# Reading a minibinder interface on an H-NS histone family protein

The target is an H-NS histone family protein from Pseudomonadota, and the binder is a 94-residue minibinder.

Target sequence: MASTLADINSQIQKNEEHIAQLRKQAEELRNHERAGVIDDVRKKIAEYGLTASDLKLSAGGRGSNTPSKRSVSAAPAKAAAKYRSESGETWSGGRGRKPRWVTEALAAGKSLSDFEIK

Starting binder, the first template: SLIDELYALDREFTEMYDMLDAQDRQMGGKSSKIKRLMYEAMEASQFIYLTIDAAENGEISDYNTVKNIDELKREADSLMIDVVIIETVLELAQ

Predicted structure:
């Protein structure tokens, strides 16, 4: 049967509520499945006696920025770096988690202006 | 809301960054692999706030916001597995 605008808007609201509930259920499933993988990984590490050396955690190297793995076609533009550390690490200066080198420099009383990229 | 999900994801990445930082310090602060993972967590946190700002300003659609959230969840799960692997081998080494 034909519906009024109010009927259509009500139906949209119910569907939005349904989608929200499904997203909550998906999140619960994500957490459950992740916990299972974590448990399995811990068991395999103990079973095979894997060490930090096996995982190459001790390998030193130059610090580097890993290229972004996210699709850029649907994402906001990545912010350009505004600051560079003495070792070459960069930071955009934006919101979010600050790199350790920034946090340590500020704790040492240094000014961000000393690291600004020109 | 989608914004609430983004804030929750930022908490996930921030917690993992802090765990990785502690793990790197436990190993002497010279693990390039752990530092790469820390960079990944930091970049994800920055990307989350860029997504929040764009969504609140109407610069991206709800559809694209959901796409960003779903990708970030996959990244968070992958990174958490790495954090657990590192934690487990450090615990067993004691």
């Amino acid at each position: 049967m034909a519906s009024t605008l109010a009927d259509i808007n009500s139906q949209i609201q119910k569907n939005e509520e349904h989608i929200a509930q499904l997203r909550k259920q998906a999140e619960e499933l994500r957490n459950h499945e992740r916990a299972g993988v974590i448990d399995d990984v811990r068991k395999k590490i103990a079973e095979y006696g894997l060490t930090a050396s096996d995982l190459k955690l001790s390998a030193g190297g130059r610090g580097s920025n890993t290229p972004s793995k996210r699709s850029v076609s649907a994402a906001p533009a990545k912010a350009a770096a505004k600051y560079r550390s003495e070792s070459g690490e960069t930071w955009s200066g934006g919101r979010g988690r600050k790199p350790r080198w920034v946090t340590e420099a500020l704790a040492a009383g240094k000014s961000l202006s000393d690291f600004e990229i020109k | 809301s989608l914004i609430d999900e983004l804030y929750a994801l930022d908490r996930e990445f921030t917690e993992m960054y802090d765990m990785l930082d502690a793990q790197d310090r436990q190993m002497g602060g010279k693990s390039s692999k752990i530092k790469r993972l820390m960079y990944e967590a930091m970049e994800a946190s920055q990307f989350i706030y860029l997504t929040i700002d764009a969504a609140e300003n109407g610069e991206i659609s709800d559809y694209n916001t959901v796409k960003n959230i779903d990708e970030l969840k996959r990244e968070a799960d992958s990174l958490m597995i790495d954090v657990v692997i590192i934690e487990t081998v450090l615990e067993l080494a004691q």

The structures and the effects described here are computed by a structure prediction model, not measured, and real binding may differ.

## The first loop and the start of helix 2

What happens when the binder carries D18G and K30R together? In the template, Asp18 on helix 1 forms a salt bridge with the target's Arg97, while Lys30, in the loop after helix 1, only grazes the target's Ala59 and Gly60.

Prediction: this mutant comes out level with the template, which stays as it is. Gly18 has no steady contact, while Arg30 now packs against Ala59. The whole pose shifts: binder residues Tyr17, Asp21 and Asp24 lose their bonds to the target's Arg100, while Thr88 and Glu91 gain bonds to its Arg42. Gains at one end may offset losses at the other, and the two replacements cannot be separated.

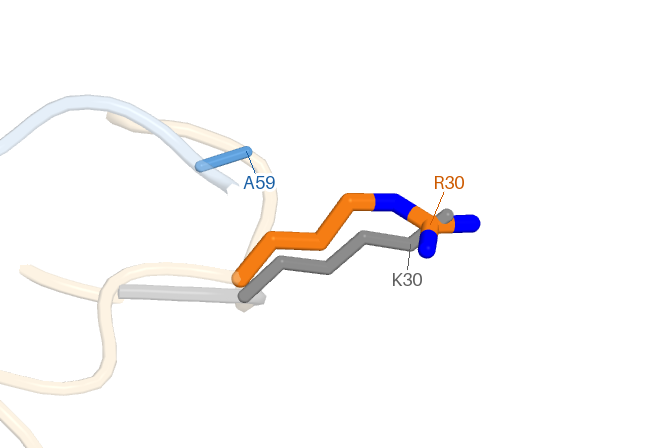
Close-up of K30R with the target's Ala59, the old binder laid onto the new pose; the old side chain is gray, the new one orange and the target blue. Dashes in these pictures mark polar contacts in a single prediction; the discussion ignores those that don't recur across predictions.

What does A44Q do, on helix 2? The template's Ala44 has only a slight contact with the target's Arg70.

Prediction: no clear change, so the template stays. Gln44 forms a hydrogen bond with Arg70, and binder residues Thr88 and Glu91 pick up bonds to the target's Arg42, while the binder's Tyr39 no longer packs against Thr66. The added polar contact probably contributes little, since an uncharged side chain cannot pair fully with an arginine.

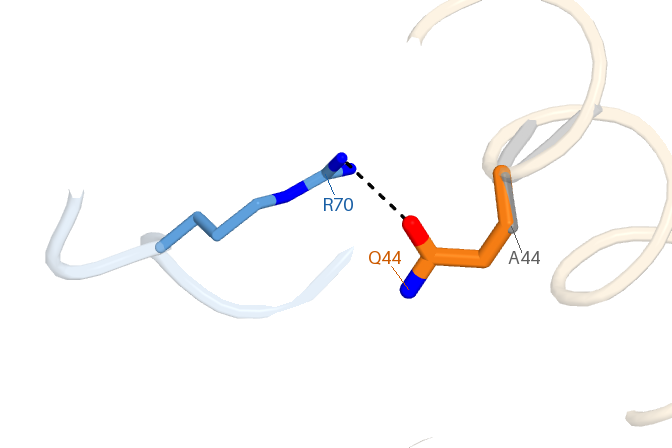
Close-up of A44Q beside the target's Arg70.

Does S32H, at the start of helix 2, matter? Ser32 lightly touches the target's Ala59, Gly60 and Gly61.

Prediction: the calculation neither favors nor disfavors this mutant, and the template is kept. His32 is larger, but its contacts with Leu57, Ala59, Gly61 and Gly63 are just as light. That likely explains the even result.

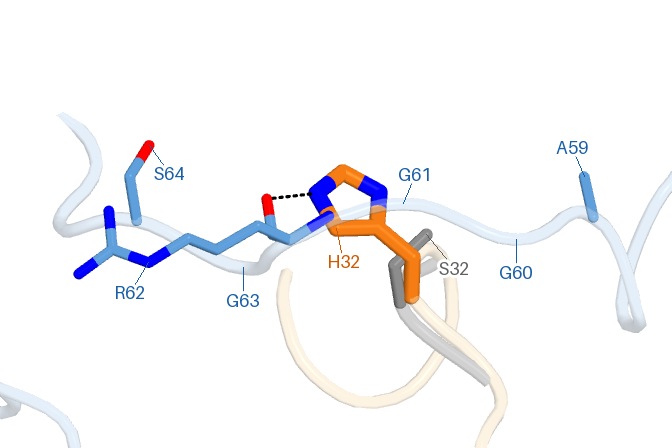
Close-up of S32H near the target's Ala59, Gly60, Gly61, Arg62, Gly63 and Ser64.

How much does the template depend on Tyr39 of helix 2, which packs against the target's Asn65 and Thr66? The replacement is Y39T.

Prediction: predicted affinity stays about the same, and the template is unchanged. Thr39 is too small to keep a steady contact, yet nothing is clearly lost. The tyrosine's packing on these two polar residues seems to carry little weight in this template.

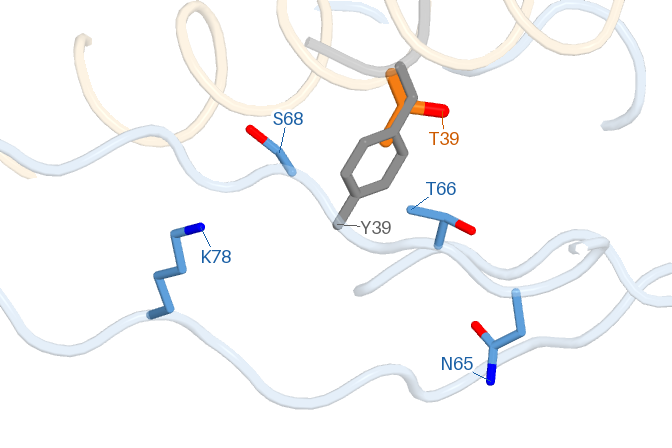
Close-up of Y39T with the target's Asn65, Thr66, Ser68 and Lys78.

## Across the three helices

What if two side chains become glutamine at once, M27Q on helix 1 and N64Q on helix 3? Met27 packs against the target's Leu57 and Ser58, and Asn64 against its Ala74.

Prediction: the mutant is about even with the template, which remains in place. Gln27 makes only light contacts with Ala52, Leu57 and Ser58, while Gln64 still packs on Ala74. Elsewhere, binder residues Glu87, Thr88 and Glu91 gain bonds to the target's Arg42, but Lys33 and Ser45 lose hydrogen bonds to the backbone of Leu55 and Arg97. These changes may cancel out.

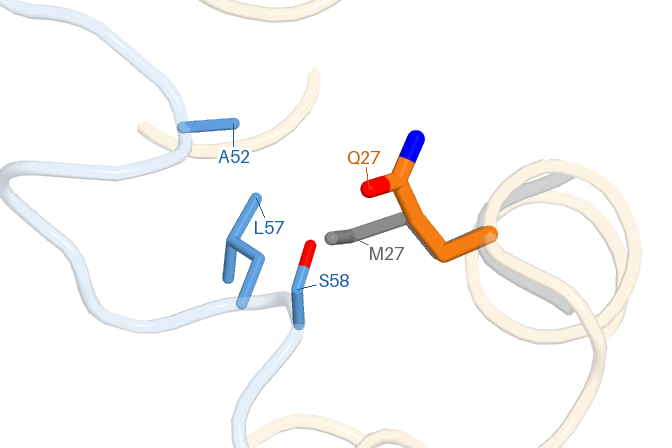
Close-up of M27Q with the target's Ala52, Leu57 and Ser58.

And Q46S on helix 2 with E71Q on helix 3? Gln46 brushes a strip of the target from Trp91 to Arg97, and Glu71 lightly touches Arg70 and Ser71.

Prediction: there is no clear difference, and the template stays. Ser46 still grazes Ser92, Arg95 and Gly96, Gln71 has no steady contact, and the binder's Tyr39 no longer packs on Thr66. Both original contacts are slight, so there is probably little to lose.

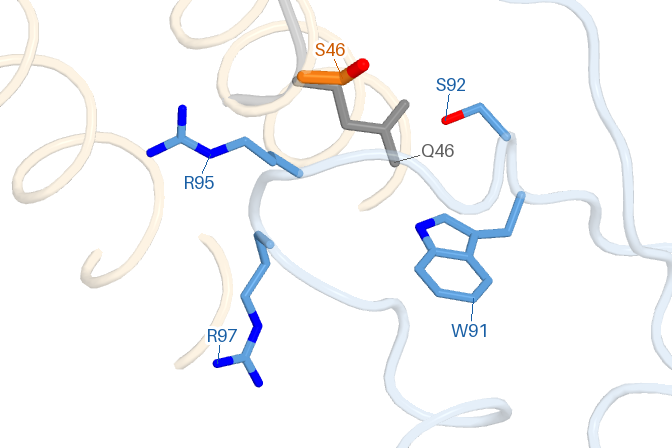
Close-up of Q46S with the target's Trp91, Ser92, Arg95 and Arg97.

How does the template respond to two new tyrosines, E12Y on helix 1 and F47Y on helix 2? Glu12 forms salt bridges with the target's Arg30 and Arg34, though the target's Glu27 is also close. Phe47 packs against Arg70, Ala75 and Pro76.

Prediction: the mutant is predicted to bind worse, and the template stays. Tyr12 has no steady contact, and Tyr47 keeps only Ala75. The binder's Asp77 also loses its salt bridge with Arg30, and Ile85 and Val89 come away from Leu55. Tyrosine has no negative charge to offer the arginines, which may explain part of the drop, but the two replacements are not told apart.

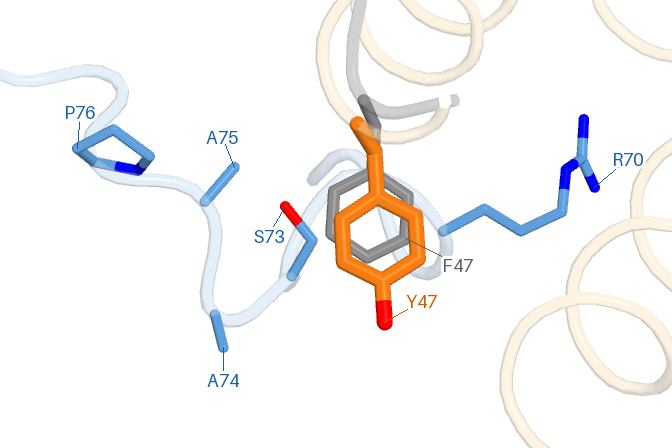
Close-up of F47Y with the target's Arg70, Ser73, Ala74, Ala75 and Pro76.

What comes of T14N on helix 1 with L50P on helix 2? Thr14 barely meets the target's Arg97, and Leu50 packs against its Pro76.

Prediction: the mutant comes out ahead and becomes the new template. Asn14 hydrogen-bonds to Arg97 through both its side chain and its backbone, and packs on it too. Pro50 still packs on Pro76. Around them, the binder's Met27 reaches Ala52, Met42 reaches Arg97 and Gln46 reaches Gly96, while Tyr39 loses its packing on Asn65 and Thr66. A polar side chain suits a charged arginine, so Asn14 may well help, but the pair was only tried together.

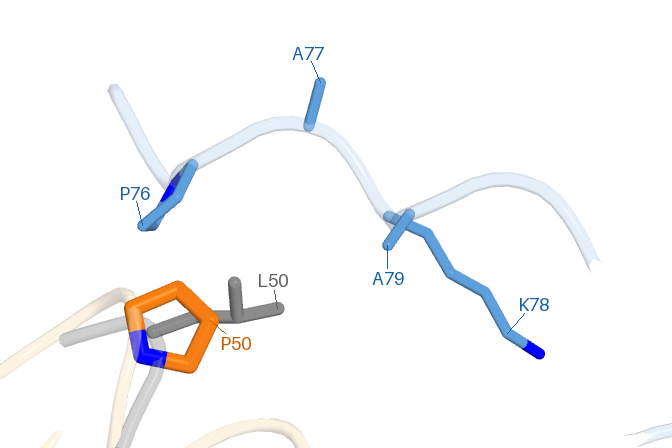
Close-up of L50P with the target's Pro76, Ala77, Lys78 and Ala79.

## The acidic side chains facing the target's basic residues

What if two acids go, through E43A on helix 2 and E75L on helix 3? Glu43 forms a salt bridge with the target's Lys78, and Glu75 with its Arg70.

Prediction: the predicted effect is negative, so the template does not change. Neither Ala43 nor Leu75 keeps a steady contact. The binder also loses the salt bridge from Arg25 to Glu104 and Ser45's contacts with Arg97. Uncharged side chains cannot replace the lost charge pairs, a likely cause, though the share of each is unknown.

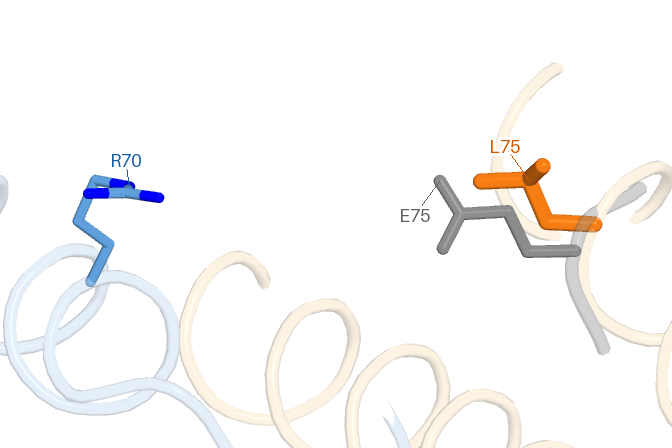
Close-up of E75L beside the target's Arg70.

What do E40K on helix 2 and D77E on helix 3 do together? Glu40 lies lightly against the target's Lys69 and Arg70, while Asp77 forms salt bridges with Arg30 and Arg34.

Prediction: this mutant is strongly disfavored by the calculation, and the template is kept. The model no longer places the binder with confidence, so there are no new contacts to interpret. Lys40 would bring positive charge towards two positive residues, a plausible problem, but D77E may contribute as well.

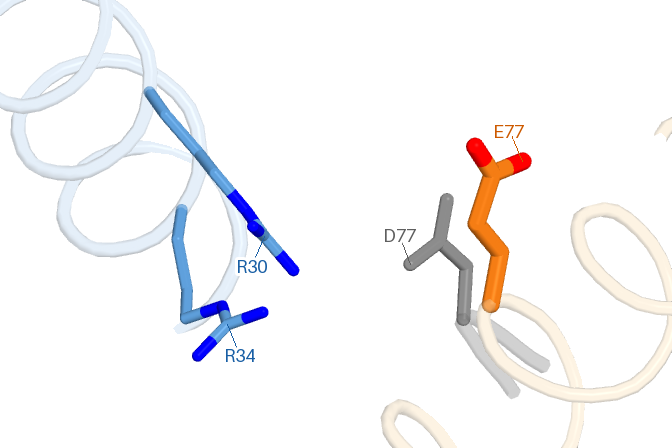
Close-up of D77E with the target's Arg30 and Arg34.

## The Val72 edge and the Arg97 backbone

What does N68I change on helix 3? Asn68 only skims the target's Val72 and Ser73.

Prediction: predicted affinity increases, and this mutant becomes the new template. Ile68 packs against Val72 and Ala75. Nearby, the binder's Tyr39 gains a hydrogen bond to Lys78, Glu71 gains one to the backbone of Ser71, and Glu43 exchanges its salt bridge with Lys78 for one with Arg70. The gain belongs to this single replacement, probably because a greasy side chain suits nonpolar neighbors better than a polar one.

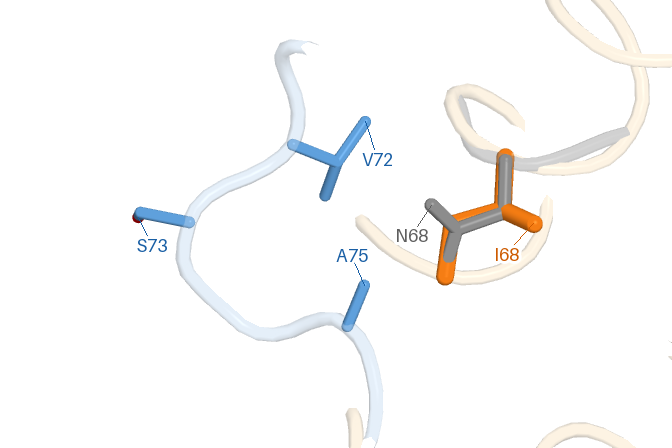
Close-up of N68I with the target's Val72, Ser73 and Ala75.

Can Ser45 on helix 2 be made longer, as in S45Q? Its side chain hydrogen-bonds to the backbone of the target's Arg97, and it packs there too.

Prediction: the mutant comes out behind, and the template stays. Gln45 only grazes Arg97. The binder's Asn14 loses its backbone hydrogen bond and its packing on the same arginine, and Tyr39 loses its bond to Lys78. New contacts from Asp21, Glu43 and Phe47 do not make up for this. The extra size may be what fits poorly here.

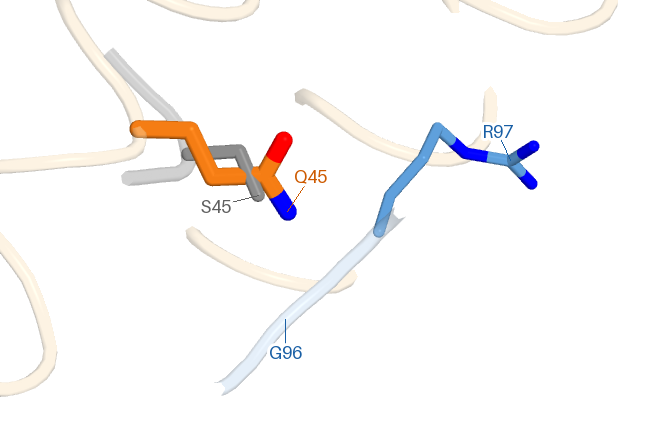
Close-up of S45Q with the target's Gly96 and Arg97.

What about two charge changes on helix 3, K67E and D82L? Lys67 slightly touches the target's Val72, and Asp82 has no steady contact.

Prediction: the mutant ranks level with the template, which is retained. Glu67 packs on Val72, Leu82 still touches nothing steadily, and the binder's Val89 gains packing on Ala52. These modest additions appear to count for little.

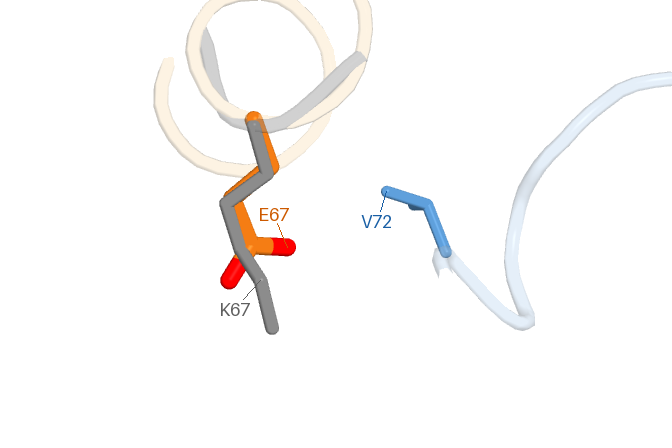
Close-up of K67E, from the mutant that also carries D82L, with the target's Val72.

Does a negative charge at position 64 of helix 3 help? The replacement is N64D, and Asn64 packs against the target's Val72 and Ala74.

Prediction: the predicted effect is neutral, and the template stays. Asp64 packs on the same two residues. Since they are uncharged, the new charge has no obvious partner.

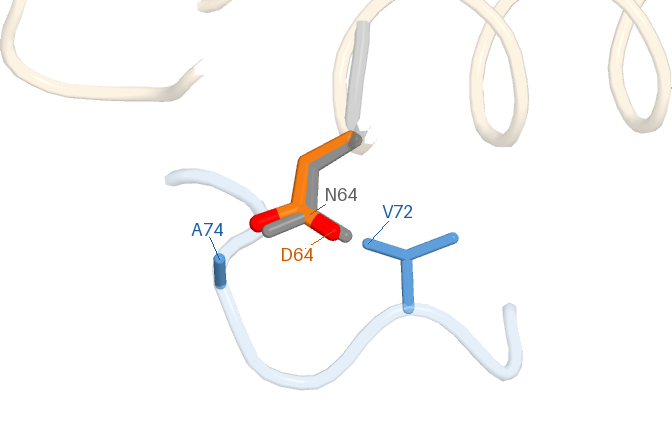
Close-up of N64D with the target's Val72 and Ala74.

And K67E alone, without a change at position 82? Lys67 again starts with its slight contact to the target's Val72.

Prediction: there is still no clear change, and the template stands. Glu67 packs on Val72, as it does alongside D82L. Val72 offers no charge to pair with, so swapping one charge for the other probably matters little.

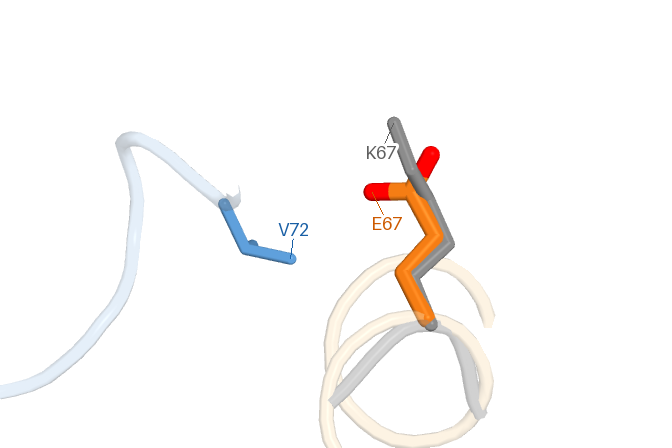
Close-up of K67E as a single replacement, with the target's Val72.

## Arg100, Arg70 and neighboring contacts

Is there room for a large aromatic ring in M38W, on helix 2? Met38 packs against the target's Arg100.

Prediction: the mutant is predicted to bind far worse, so the template is unchanged. Trp38 still packs on Arg100, but the binder loses Asn14's backbone hydrogen bond to Arg97, Arg25's salt bridge with Glu104 and Tyr39's bond to Lys78. The bulk of tryptophan may disturb its surroundings, although several new contacts appear and the contacts alone do not account for so large a drop.

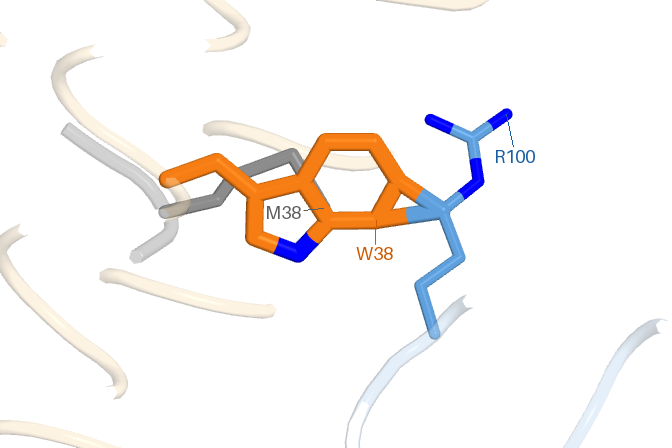
Close-up of M38W beside the target's Arg100.

Does the length of the acid matter in E75D, on helix 3? Glu75 forms a salt bridge with the target's Arg70.

Prediction: the mutant and the template are about equal, and the template is kept. Asp75 holds the same salt bridge, and the binder's Thr88 gains a hydrogen bond to Arg42. Keeping the negative charge is probably what matters here.

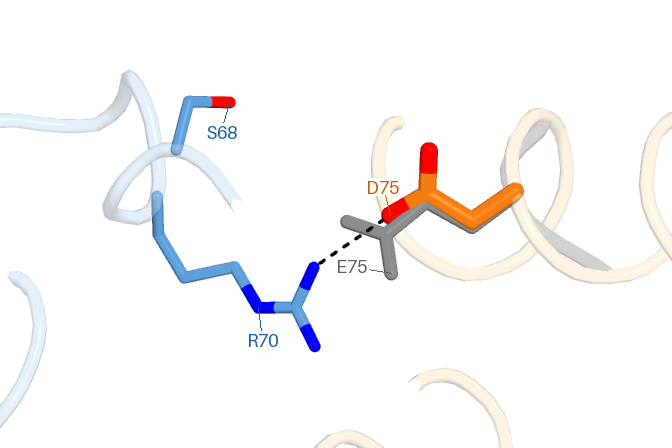
Close-up of E75D with the target's Ser68 and Arg70.

What if N64D is joined by D82L? Asn64 packs on the target's Val72 and Ala74, and Asp82 has no steady contact.

Prediction: the mutant is disfavored by the calculation, and the template stays. Asp64 keeps both neighbors, Leu82 remains without a steady contact, and the binder's Val89 even gains packing on Ile45 and Ala52. Asn14 does lose its backbone hydrogen bond to Arg97, but the contacts give no clear reason for that. N64D alone is neutral, as is D82L beside K67E, so the fault cannot be assigned to either.

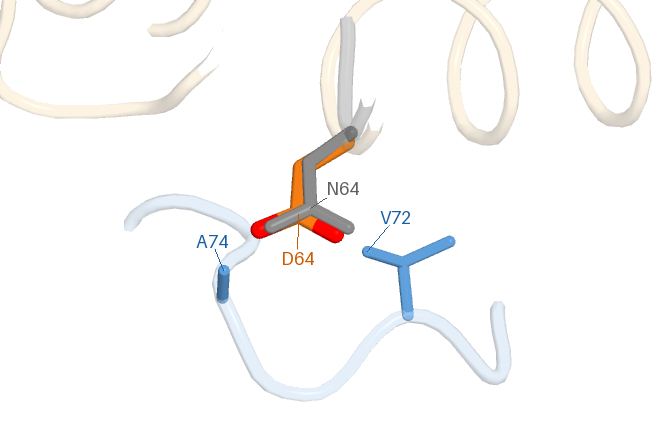
Close-up of N64D, from the mutant that also carries D82L, with the target's Val72 and Ala74.

Will a longer acid serve in D21E, on helix 1? Asp21 forms a salt bridge with the target's Arg100.

Prediction: predicted affinity decreases, and the template remains. Glu21 barely touches Arg100. The binder also loses Tyr17's hydrogen bond to the backbone of Arg100, Arg25's salt bridge with Glu104 and Asn14's backbone bond to Arg97. The charge is the same, so the added length is the likely trouble.

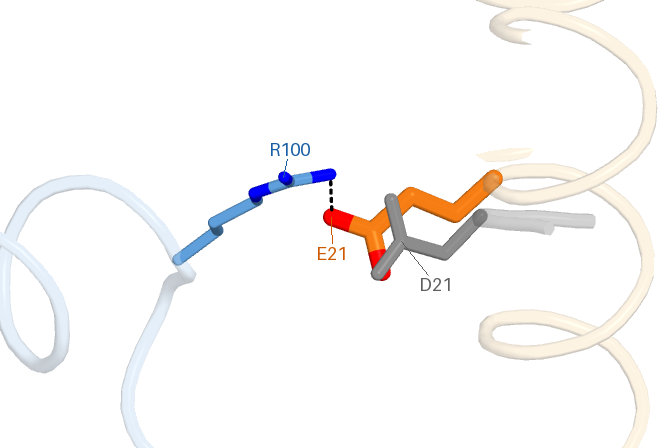
Close-up of D21E beside the target's Arg100.

## The whole interface

The overall best is the template carrying T14N, L50P and N68I, and it is predicted to bind far better than the starting binder.

Final binder: SLIDELYALDREFNEMYDMLDAQDRQMGGKSSKIKRLMYEAMEASQFIYPTIDAAENGEISDYNTVKIIDELKREADSLMIDVVIIETVLELAQ

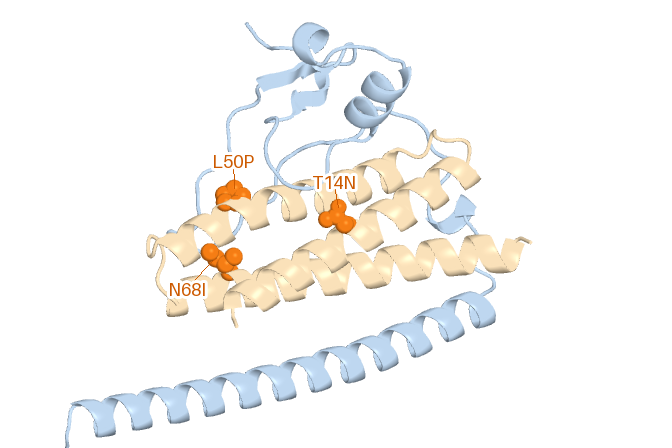
The whole final complex, with the target in pale blue, the binder in pale orange and the side chains that differ from the start as orange spheres.

## What this target wants from a binder

The target presents many basic residues, and the predictions favor acids opposite them. Glu12 and Asp77 face Arg30 and Arg34, Asp21 faces Arg100, and Glu75 faces Arg70. Length matters at position 21, where glutamate does worse, but not visibly at 75, where aspartate does as well. Losing the acids at 43 and 75 together is costly in the prediction, and so is changing 12 and 47 together.

Next to Val72 and Ala75, the predictions favor a nonpolar side chain, with Ile68 the clearest single gain. Around Arg97, they favor a small serine at 45, and probably a polar asparagine at 14, though that came with L50P. Methionine at 38 is much preferred to tryptophan.

Positions 32, 39 and 44 tolerated their replacements in the starting template, as 67 did later, so they look like weaker levers. The nonpolar helix 3 residues Ile81, Val84, Ile85 and Val89, which pack along the target's Val37 to Leu55, were never changed, so their importance is untested.

What to avoid, on these predictions, is removing acids that face arginines, crowding positions 38 and 45, and, more tentatively, placing new positive charge near Lys69 and Arg70.